Biochemist: The target is a RelE-family toxin, the toxin component of a toxin-antitoxin system from Flavobacteriales.

Target sequence: MWKLEWTPEAEMQYYDILSYWTNHNKSNSYSMKIMNEVEKSEDLLIYNPFIGQEHYLSTPYFKIRSLLVLKNFSIIYRITEKIEILSFWDNRNDPTKLERLTL

Starting antibody Fv, numbered sequentially along each chain: VH: QVQLQQSGPDVVRPGVSVKISCKGSGYTFTNYHMHWVKQSHAKSLEWIGVISPKYDIIKYNQKFKGKAAITVDKSSSTAYLELARLTSEDSAIYYCASGKTAGDMEYWGQGTSVTVSS VL: DIVLTQSPATLSVTPGDSVSLSCRASQTVDDNLHWYQQKSHESPRLLIKYATTRVSGIPSRFSGSGSGTDFTLSINSVETEDFGMYFCQQSDDFPYTFGAGTKLELK

Predicted starting complex, target first:
């Protein structure tokens, strides 16, 4: 079983998404659904971290993978001696904001 | 070892409130979701609600809104279920249950029997 | 609310028999279905999460299958410690709900 860790930025992004949808919907039902799917995805990654697709921001020196969550979100991560979650991303956001991960 | 230790049984009169505690140990309390489940005389299980301490999220079964209040004390790793204005229909065993994912309930307390009698 | 219908209500078997317990949801719950065992005077015990994933420490004779609306818990070669109640629970939509249970008992 692989170790899995979230960066502080990824964890903040995740919390912000949960808070946004709770406030937007006046209900935490969708946020709880997001949470369930993220937790299921973490379990899949711990078992096999190579199930995600190589992300277009990958370079020869910095490989990034992406795993889709509920069609509209992605877990952006890399594999070293552990699985490191770099971002929890709303796929409808401006993709140029995600490019910071490679700078 | 994960353990959920609940407070002892309560026998109370109708109209009184009761507060059940559930102390978690052997895991990082805030990384797990805490559910409360009622088991009535027919062995049926009813989900009361869930609290996610890390994200300050709480969700109730609408059937129990106004009846049940779920709280946590993070410093003591303890969850609480308060049941208000008890009637004989509230007599049941109440379980706390903890899970890493918000959907499943992997670890269960021993249950707390609440008996409402006149 | 999503209704989970378990069948049969009671299943009488001899140790060594293989059995299947059914859980049907009133609408799709995808794979968000979980199976619990409850023995007399004990708390429920999670066996299978998300339709097919056996929880650590659960014997391999237990397996889960299905998705959507129709789910099955299979017990290959029932042992005497397996007798008790079995419940399914969905986590697809609020409120979370349980089935009424299947009692597995000695024939």
């Amino acid at each position: 079983m692989w170790k899995l860790e979230w960066t502080p930025e990824a964890e903040m992004q995740y919390y912000d998404i949960l808070s946004y949808w709770t406030n937007h919907n006046k209900s935490n039902s969708y946020s709880m659904k997001i949470m369930n799917e993220v937790e299921k995805s973490e379990d899949l990654l711990i078992y096999n971290p190579f199930i995600g697709q190589e992300h277009y921001l990958s370079t020869p020196y910095f490989k990034i993978r992406s795993l889709l969550v509920l069609k509209n979100f992605s877990i952006i991560y890399r594999i070293t001696e552990k699985i490191e979650i770099l971002s929890f991303w709303d796929n409808r956001n401006d993709p140029t904001k995600l490019e910071r991960l490679t700078l | 070892q994960v353990q959920l230790q609940q407070s002892g049984p309560d026998v109370v009169r109708p109209g009184v409130s009761v507060k059940i505690s559930c102390k978690g140990s052997g895991y990082t309390f805030t990384n797990y979701h805490m559910h409360w489940v009622k088991q009535s005389h027919a062995k049926s299980l009813e989900w009361i609600g869930v609290i996610s301490p890390k994200y300050d999220i709480i969700k109730y079964n609408q059937k129990f809104k106004g009846k049940a209040a779920i709280t946590v004390d993070k410093s003591s790793s303890t969850a609480y279920l308060e049941l208000a204005r008890l009637t004989s229909e509230d007599s049941a065993i109440y379980y706390c249950a903890s899970g890493k994912t918000a959907g499943d309930m992997e670890y269960w307390g021993q249950g707390t029997s609440v008996t409402v009698s006149s | 609310d999503i209704v989970l219908t378990q069948s049969p209500a009671t299943l009488s078997v001899t140790p060594g028999d293989s059995v299947s317990l059914s859980c049907r949801a009133s609408q799709t719950v995808d794979d968000n279905l979980h199976w619990y065992q409850q023995k007399s005077h004990e708390s429920p015990r999670l066996l299978i999460k998300y339709a097919t994933t056996r929880v650590s420490g659960i014997p391999s004779r237990f397996s889960g299958s299905g998705s959507g609306t129709d789910f099955t818990l299979s017990i290959n070669s029932v042992e005497t410690e397996d007798f008790g109640m079995y419940f399914c629970q969905q986590s697809d939509d609020f409120p979370y709900t349980f089935g009424a249970g299947t009692k597995l008992e000695l024939k």

Structural biologist: Every structure and binding effect here is predicted by computation, not measured.

Biochemist: The first mutant has H:K54->T, L:D31->L and L:K49->R, with H: and L: marking heavy and light chains and target residues unprefixed. Is it predicted to be beneficial, detrimental or neutral?

Structural biologist: Strongly detrimental. Originally H:K54 forms a salt bridge with E11, L:D31 forms one with K40, and L:K49 grazes D43. The mutant cannot be placed reliably. Threonine and leucine are uncharged, so losing those bridges may contribute.

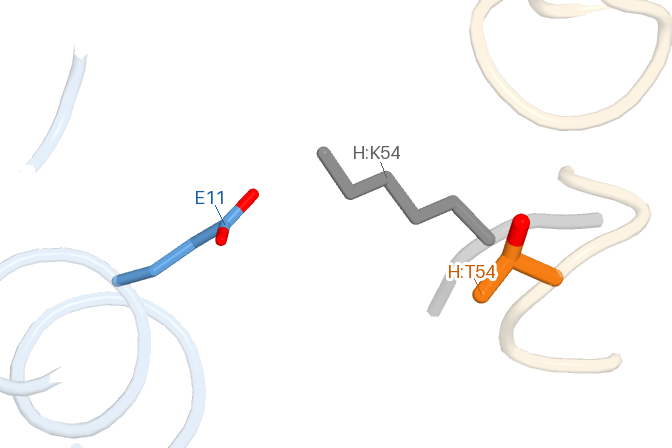
H:K54->T is overlaid on the earlier pose near E11, with the old side chain gray, the new orange and the target blue. Throughout, dashed lines are the polar contacts of just the one model drawn; the text goes by what most predictions agree on, which may be fewer bonds.

Biochemist: What is the predicted consequence of H:Y55->D, H:T101->I and L:Y96->R?

Structural biologist: Decline, a steep one. H:Y55 rests against Y14, Y15, L18 and M35, H:T101 meets E39, and L:Y96 hydrogen-bonds to N36. The new arrangement is uncertain, but a charged aspartate seems poorly suited to that hydrophobic patch.

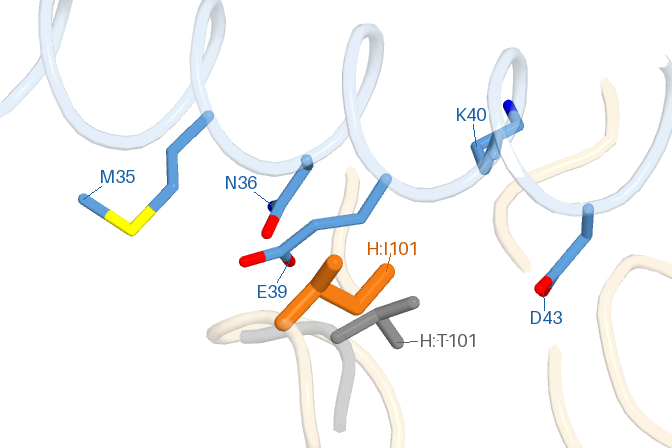
H:T101->I is overlaid on the earlier pose beside M35, N36, E39, K40 and D43.

Biochemist: Is a mutant with L:D31->W and L:Y50->S expected to bind more tightly than the working design?

Structural biologist: No, less tightly, and with no dependable pose. Both original residues engage K40, the aspartate through charge and the tyrosine by lying against it. The replacements remove that charge and that ring together, plausibly leaving the lysine poorly held.

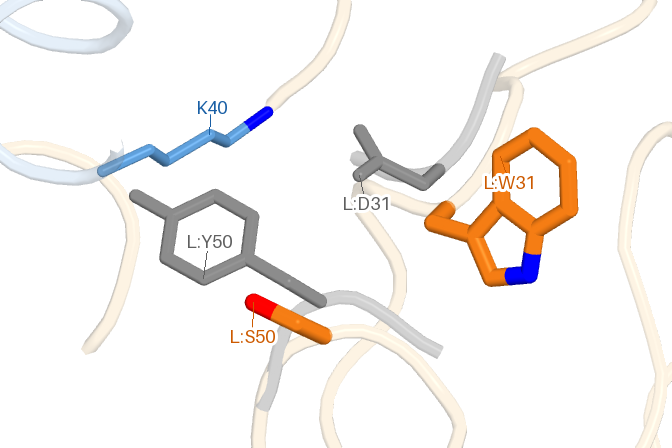
L:Y50->S and L:D31->W are shown with K40.

Biochemist: Which predicted label fits H:G103->A, L:Y50->G and L:Y96->F?

Structural biologist: Detrimental. The H:G103 backbone and L:Y96 hydrogen-bond to N36, while L:Y50 flanks K40. The mutant's placement is unresolved, though phenylalanine lacks tyrosine's hydrogen-bonding hydroxyl and glycine offers K40 no side chain.

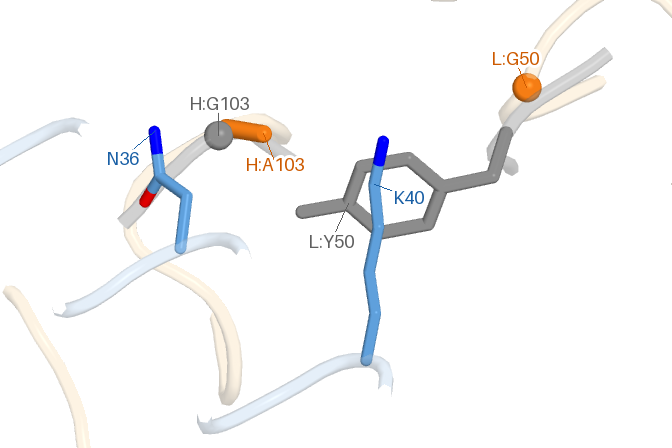
H:G103->A and L:Y50->G appear with N36 and K40.

Biochemist: What verdict sums up the prediction for H:H33->L, H:Y55->F and L:N32->D?

Structural biologist: Decline. H:H33 touches M35 and hydrogen-bonds to E39, H:Y55 covers the hydrophobic patch, and L:N32 hydrogen-bonds to K40. Leucine cannot reproduce histidine's bond, but without a trustworthy pose the cause stays open.

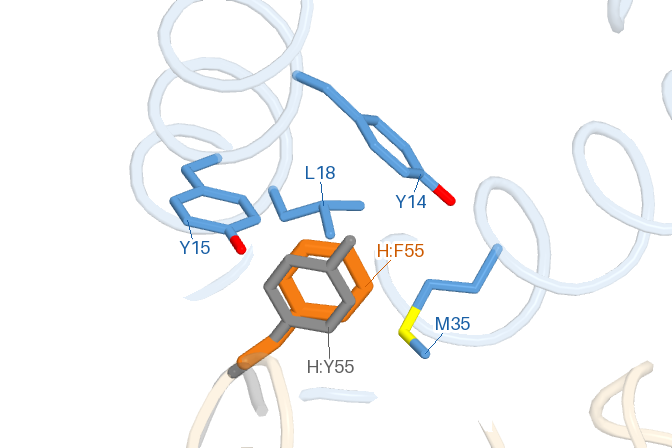
H:Y55->F is shown beside Y14, Y15, L18 and M35.

Biochemist: Do H:S52->N, H:K54->V and H:I58->R tighten predicted binding?

Structural biologist: No, they weaken it. H:S52 brushes M32 and M35, H:K54 pairs with E11, and the H:I58 backbone bonds to N28. No clear binding mode emerges for this reworked CDR-H2, so new contacts cannot explain the result. The starting sequence remains the working design.

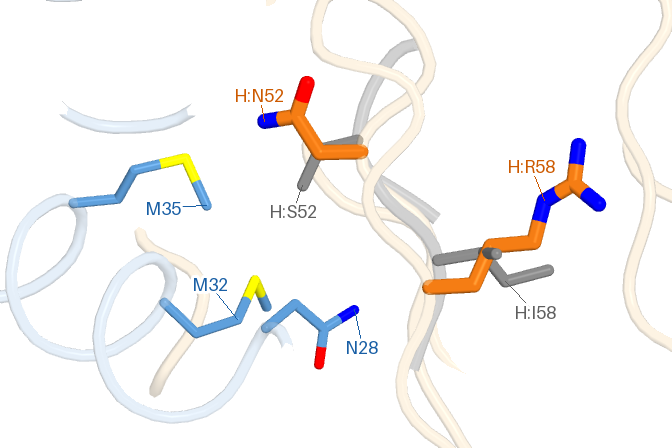
H:S52->N and H:I58->R are drawn with N28, M32 and M35.

Biochemist: How does the prediction class H:Y55->F with H:A102->G?

Structural biologist: Beneficial, and this becomes the working design. H:F55 keeps tyrosine's contacts with Y14, Y15, L18 and M35, and H:G102 keeps the backbone hydrogen bond to E39. Shedding the hydroxyl may suit the greasy patch, or glycine may relax CDR-H3; the effects are not separated. The gain comes despite losing the bridge from H:K54 to E11.

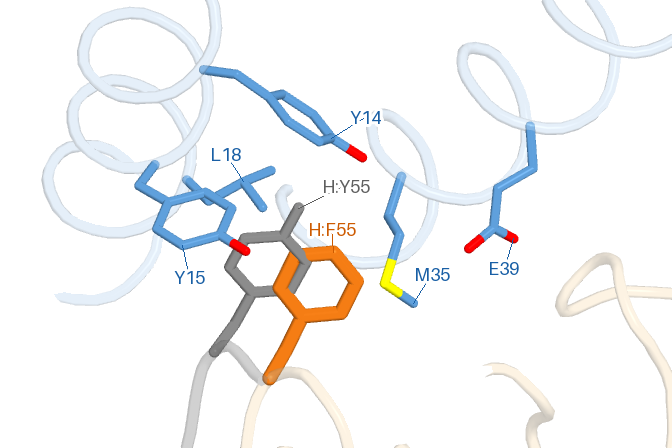
H:Y55->F is shown with Y14, Y15, L18, M35 and E39.

Biochemist: Give me a word for the expected effect of H:K59->R, H:G103->R and L:S91->T.

Structural biologist: Decline, and a large one. H:K59 hydrogen-bonds to S29 and touches M32, while H:G103 and L:S91 only skim N36. The mutant has no convincing pose. Arginine's charge and length near N36 might be awkward, but that is conjecture.

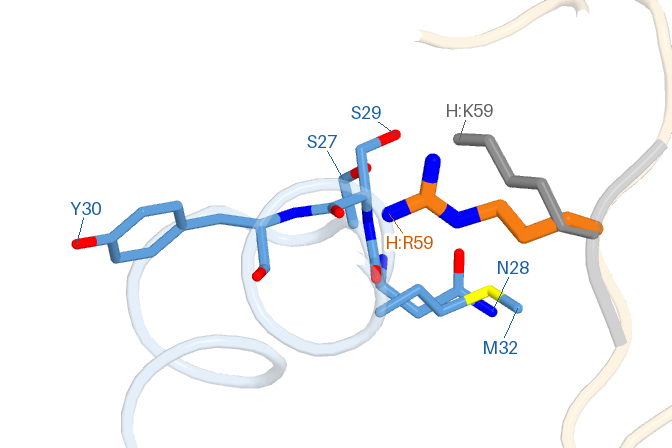
H:K59->R is overlaid on the earlier pose near S27, N28, S29, Y30 and M32.

Biochemist: Would H:T101->S, H:G102->S and L:Y96->F give tighter modelled binding?

Structural biologist: No, much weaker. H:T101 lies against E39, the H:G102 backbone bonds to it, and L:Y96 bonds to N36. Where the mutant sits is unclear. These modest replacements may disturb CDR-H3 while again removing the hydroxyl facing N36.

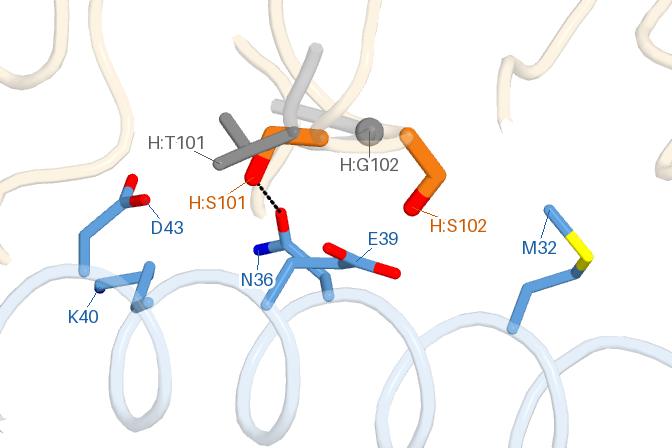
H:G102->S and H:T101->S appear with M32, N36, E39, K40 and D43.

Biochemist: Are L:Y50->N, L:S91->V and L:D93->P predicted to help, harm or do nothing?

Structural biologist: To harm, severely. L:Y50 lines K40, L:S91 is just within reach of N36, and L:D93 makes a salt bridge with K33. Although no reliable complex emerges, both target lysines presumably lose a partner, and proline could distort CDR-L3.

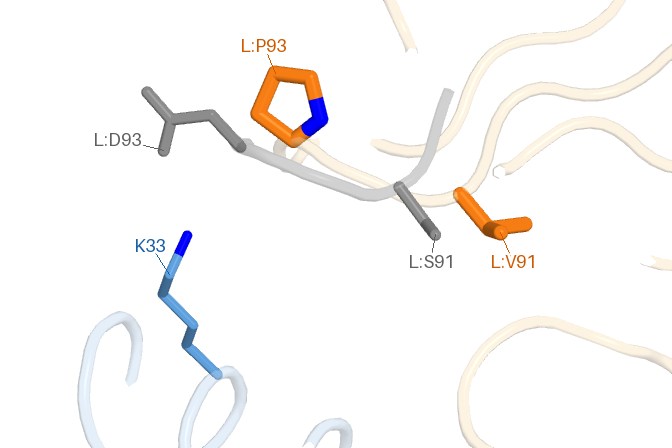
L:D93->P and L:S91->V are shown with K33.

Biochemist: And the prediction for H:K54->Y with L:D93->S?

Structural biologist: Decline, again steep, with the pose undetermined. H:K54 now only grazes Y15, whereas L:D93 pairs with K33. Losing that charge pair is a plausible cause, though the bulky tyrosine could also matter.

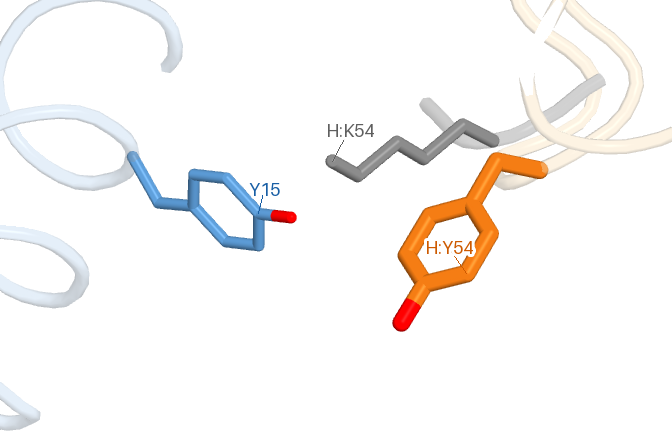
H:K54->Y is overlaid on the earlier pose beside Y15.

Biochemist: Should H:I58->M, H:K59->L and H:G103->N bind more tightly than the working design?

Structural biologist: Yes, more tightly in the prediction, and all three carry forward. H:N103 touches and hydrogen-bonds to N36, which glycine hardly reached. H:L59 gives up lysine's bond to S29 and contact with M32 to nestle against N28 and S29. H:M58 retains the backbone bond to N28. Elsewhere H:V50 gains M32 and H:I57 gains M35, while L:K49 loses a salt bridge with D43. Closer packing may outweigh the lost polar contacts.

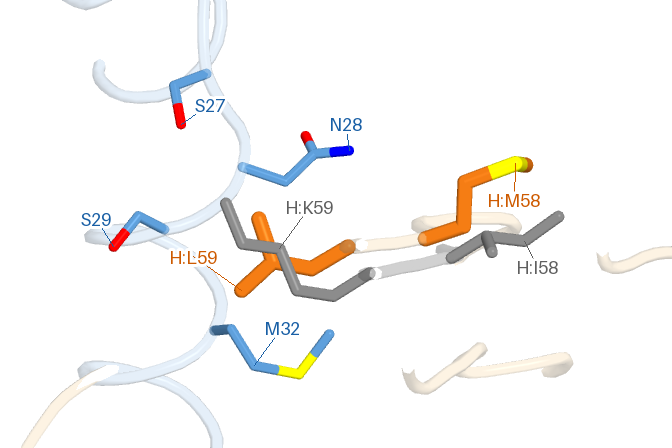
H:K59->L and H:I58->M are drawn with S27, N28, S29 and M32.

Biochemist: What label does the prediction give H:V50->T, L:F94->W and L:Y96->T?

Structural biologist: Detrimental. H:T50 still meets M32. L:W94 keeps S29 and M32 and adds a hydrogen bond to the S29 backbone, but loses phenylalanine's contact with K33. L:T96 drops tyrosine's bond to N36, and H:G102 and H:N103 also lose some hold on that residue. New contacts from H:L59 to M32 and H:T101 to D43 apparently do not compensate.

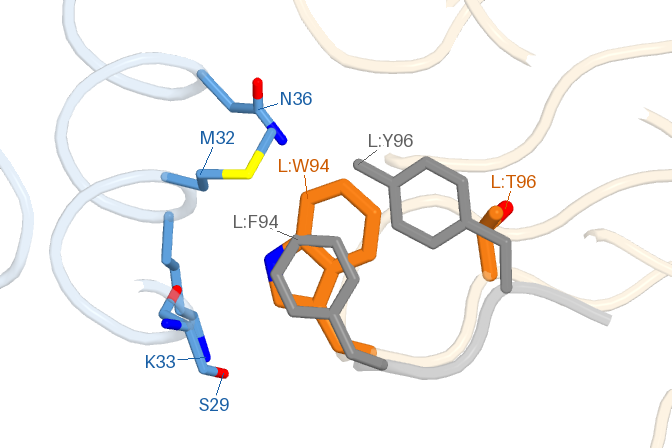
L:F94->W and L:Y96->T appear with S29, M32, K33 and N36.

Biochemist: What is expected of H:F55->M, L:D93->W and L:F94->M?

Structural biologist: Decline, a large one. H:M55 touches the same patch as phenylalanine. L:W93 leans on Y30 and K33 in place of the salt bridge, although L:D92 now pairs with K33. L:M94 keeps M32 but loses S29 and K33, while H:V50 and H:I57 lose M32 and M35 respectively. Flexible methionines may fill these surfaces less well than rings.

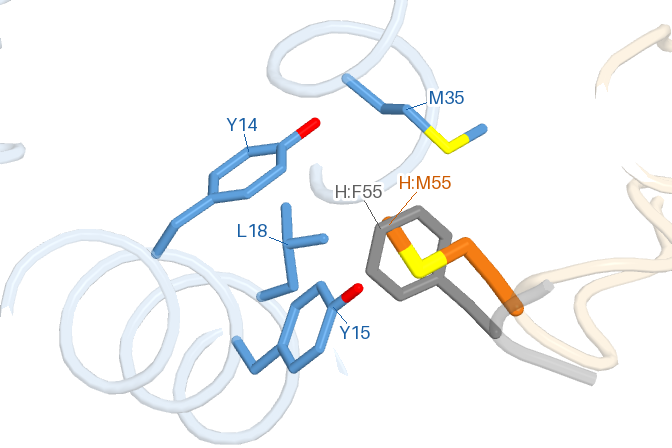
H:F55->M is shown against Y14, Y15, L18 and M35.

Biochemist: Is predicted binding tighter with H:I57->L, H:M58->E and H:N103->F?

Structural biologist: Yes, tighter, making this the working design. Where asparagine engaged only N36, H:F103 spreads across M32, M35 and N36 and bonds to N36 through its backbone. H:L57 keeps N28 but releases both methionines, and H:E58 preserves the backbone bond to N28. H:L59 gains M32, H:T101 shifts from E39 to K40, H:S52 loses M35, and H:G102 loses a backbone bond to N36. The ring's fit against the methionines is an attractive explanation, though it is not tested alone.

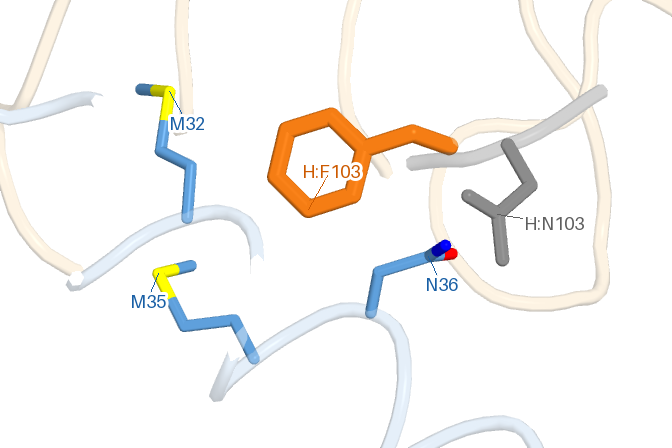
H:N103->F is shown with M32, M35 and N36.

Biochemist: Are H:M34->I and L:D31->N predicted to be beneficial, detrimental or neutral?

Structural biologist: Essentially neutral, and they are not kept. Neither position contacts the target steadily before or after. L:D31 no longer holds its original bridge to K40, which may be why its charge is dispensable.

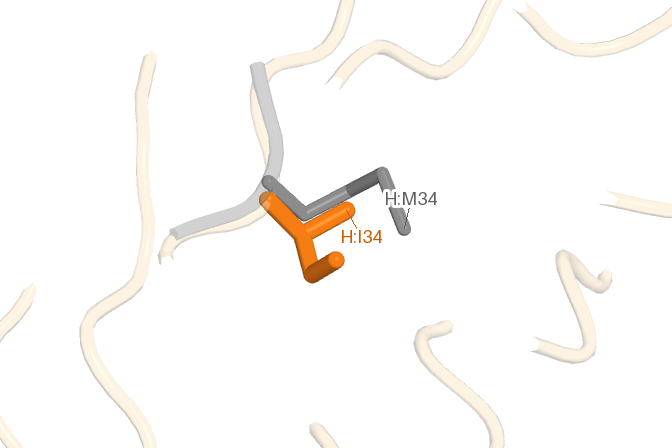
H:M34->I is shown, with no target residue near enough to draw.

Biochemist: Which design is best overall?

Structural biologist: The one carrying H:Y55->F, H:I57->L, H:I58->E, H:K59->L, H:A102->G and H:G103->F. It is predicted to bind far better than the start, with a confidently modelled interface.

Final sequence: VH: QVQLQQSGPDVVRPGVSVKISCKGSGYTFTNYHMHWVKQSHAKSLEWIGVISPKFDLELYNQKFKGKAAITVDKSSSTAYLELARLTSEDSAIYYCASGKTGFDMEYWGQGTSVTVSS VL: DIVLTQSPATLSVTPGDSVSLSCRASQTVDDNLHWYQQKSHESPRLLIKYATTRVSGIPSRFSGSGSGTDFTLSINSVETEDFGMYFCQQSDDFPYTFGAGTKLELK

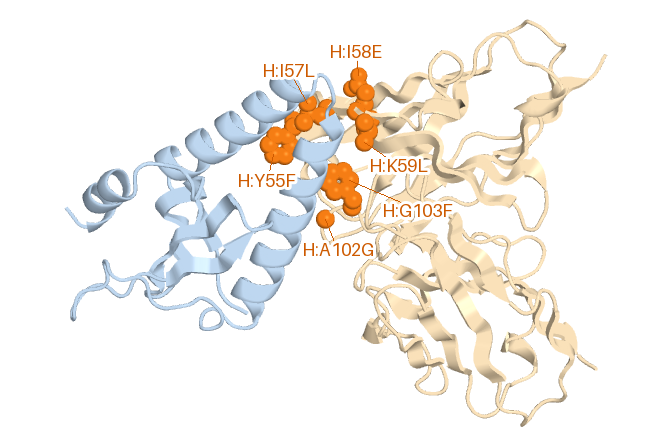
The whole final complex shows the target in pale blue, the binder in pale orange and side chains differing from the start as orange spheres.

Biochemist: What does this target want from a binder?

Structural biologist: The predictions favor hydrophobic coverage of its helical surface: phenylalanine at H:55 against Y14, Y15, L18 and M35, at H:103 across M32, M35 and N36, and at L:94 over S29, M32 and K33. Aliphatic H:V50, H:L57 and H:L59 fill in around N28, S29 and M32.

They also favor polar anchors: H:H33 for E39 and acidic L:D93 for K33, with L:Y50 and H:T101 flanking K40. H:58, H:102 and H:103 hydrogen-bond through their backbones to N28, E39 and N36 respectively. H:58 tolerates varied side chains, while glycine seems to suit H:102.

They argue against putting charge at H:55 or H:103, trading the rings at H:55, L:50 or L:94 for smaller or more flexible side chains, and replacing L:D93 or L:Y96. Every mutant changes several residues together, so these preferences are inferences from combinations.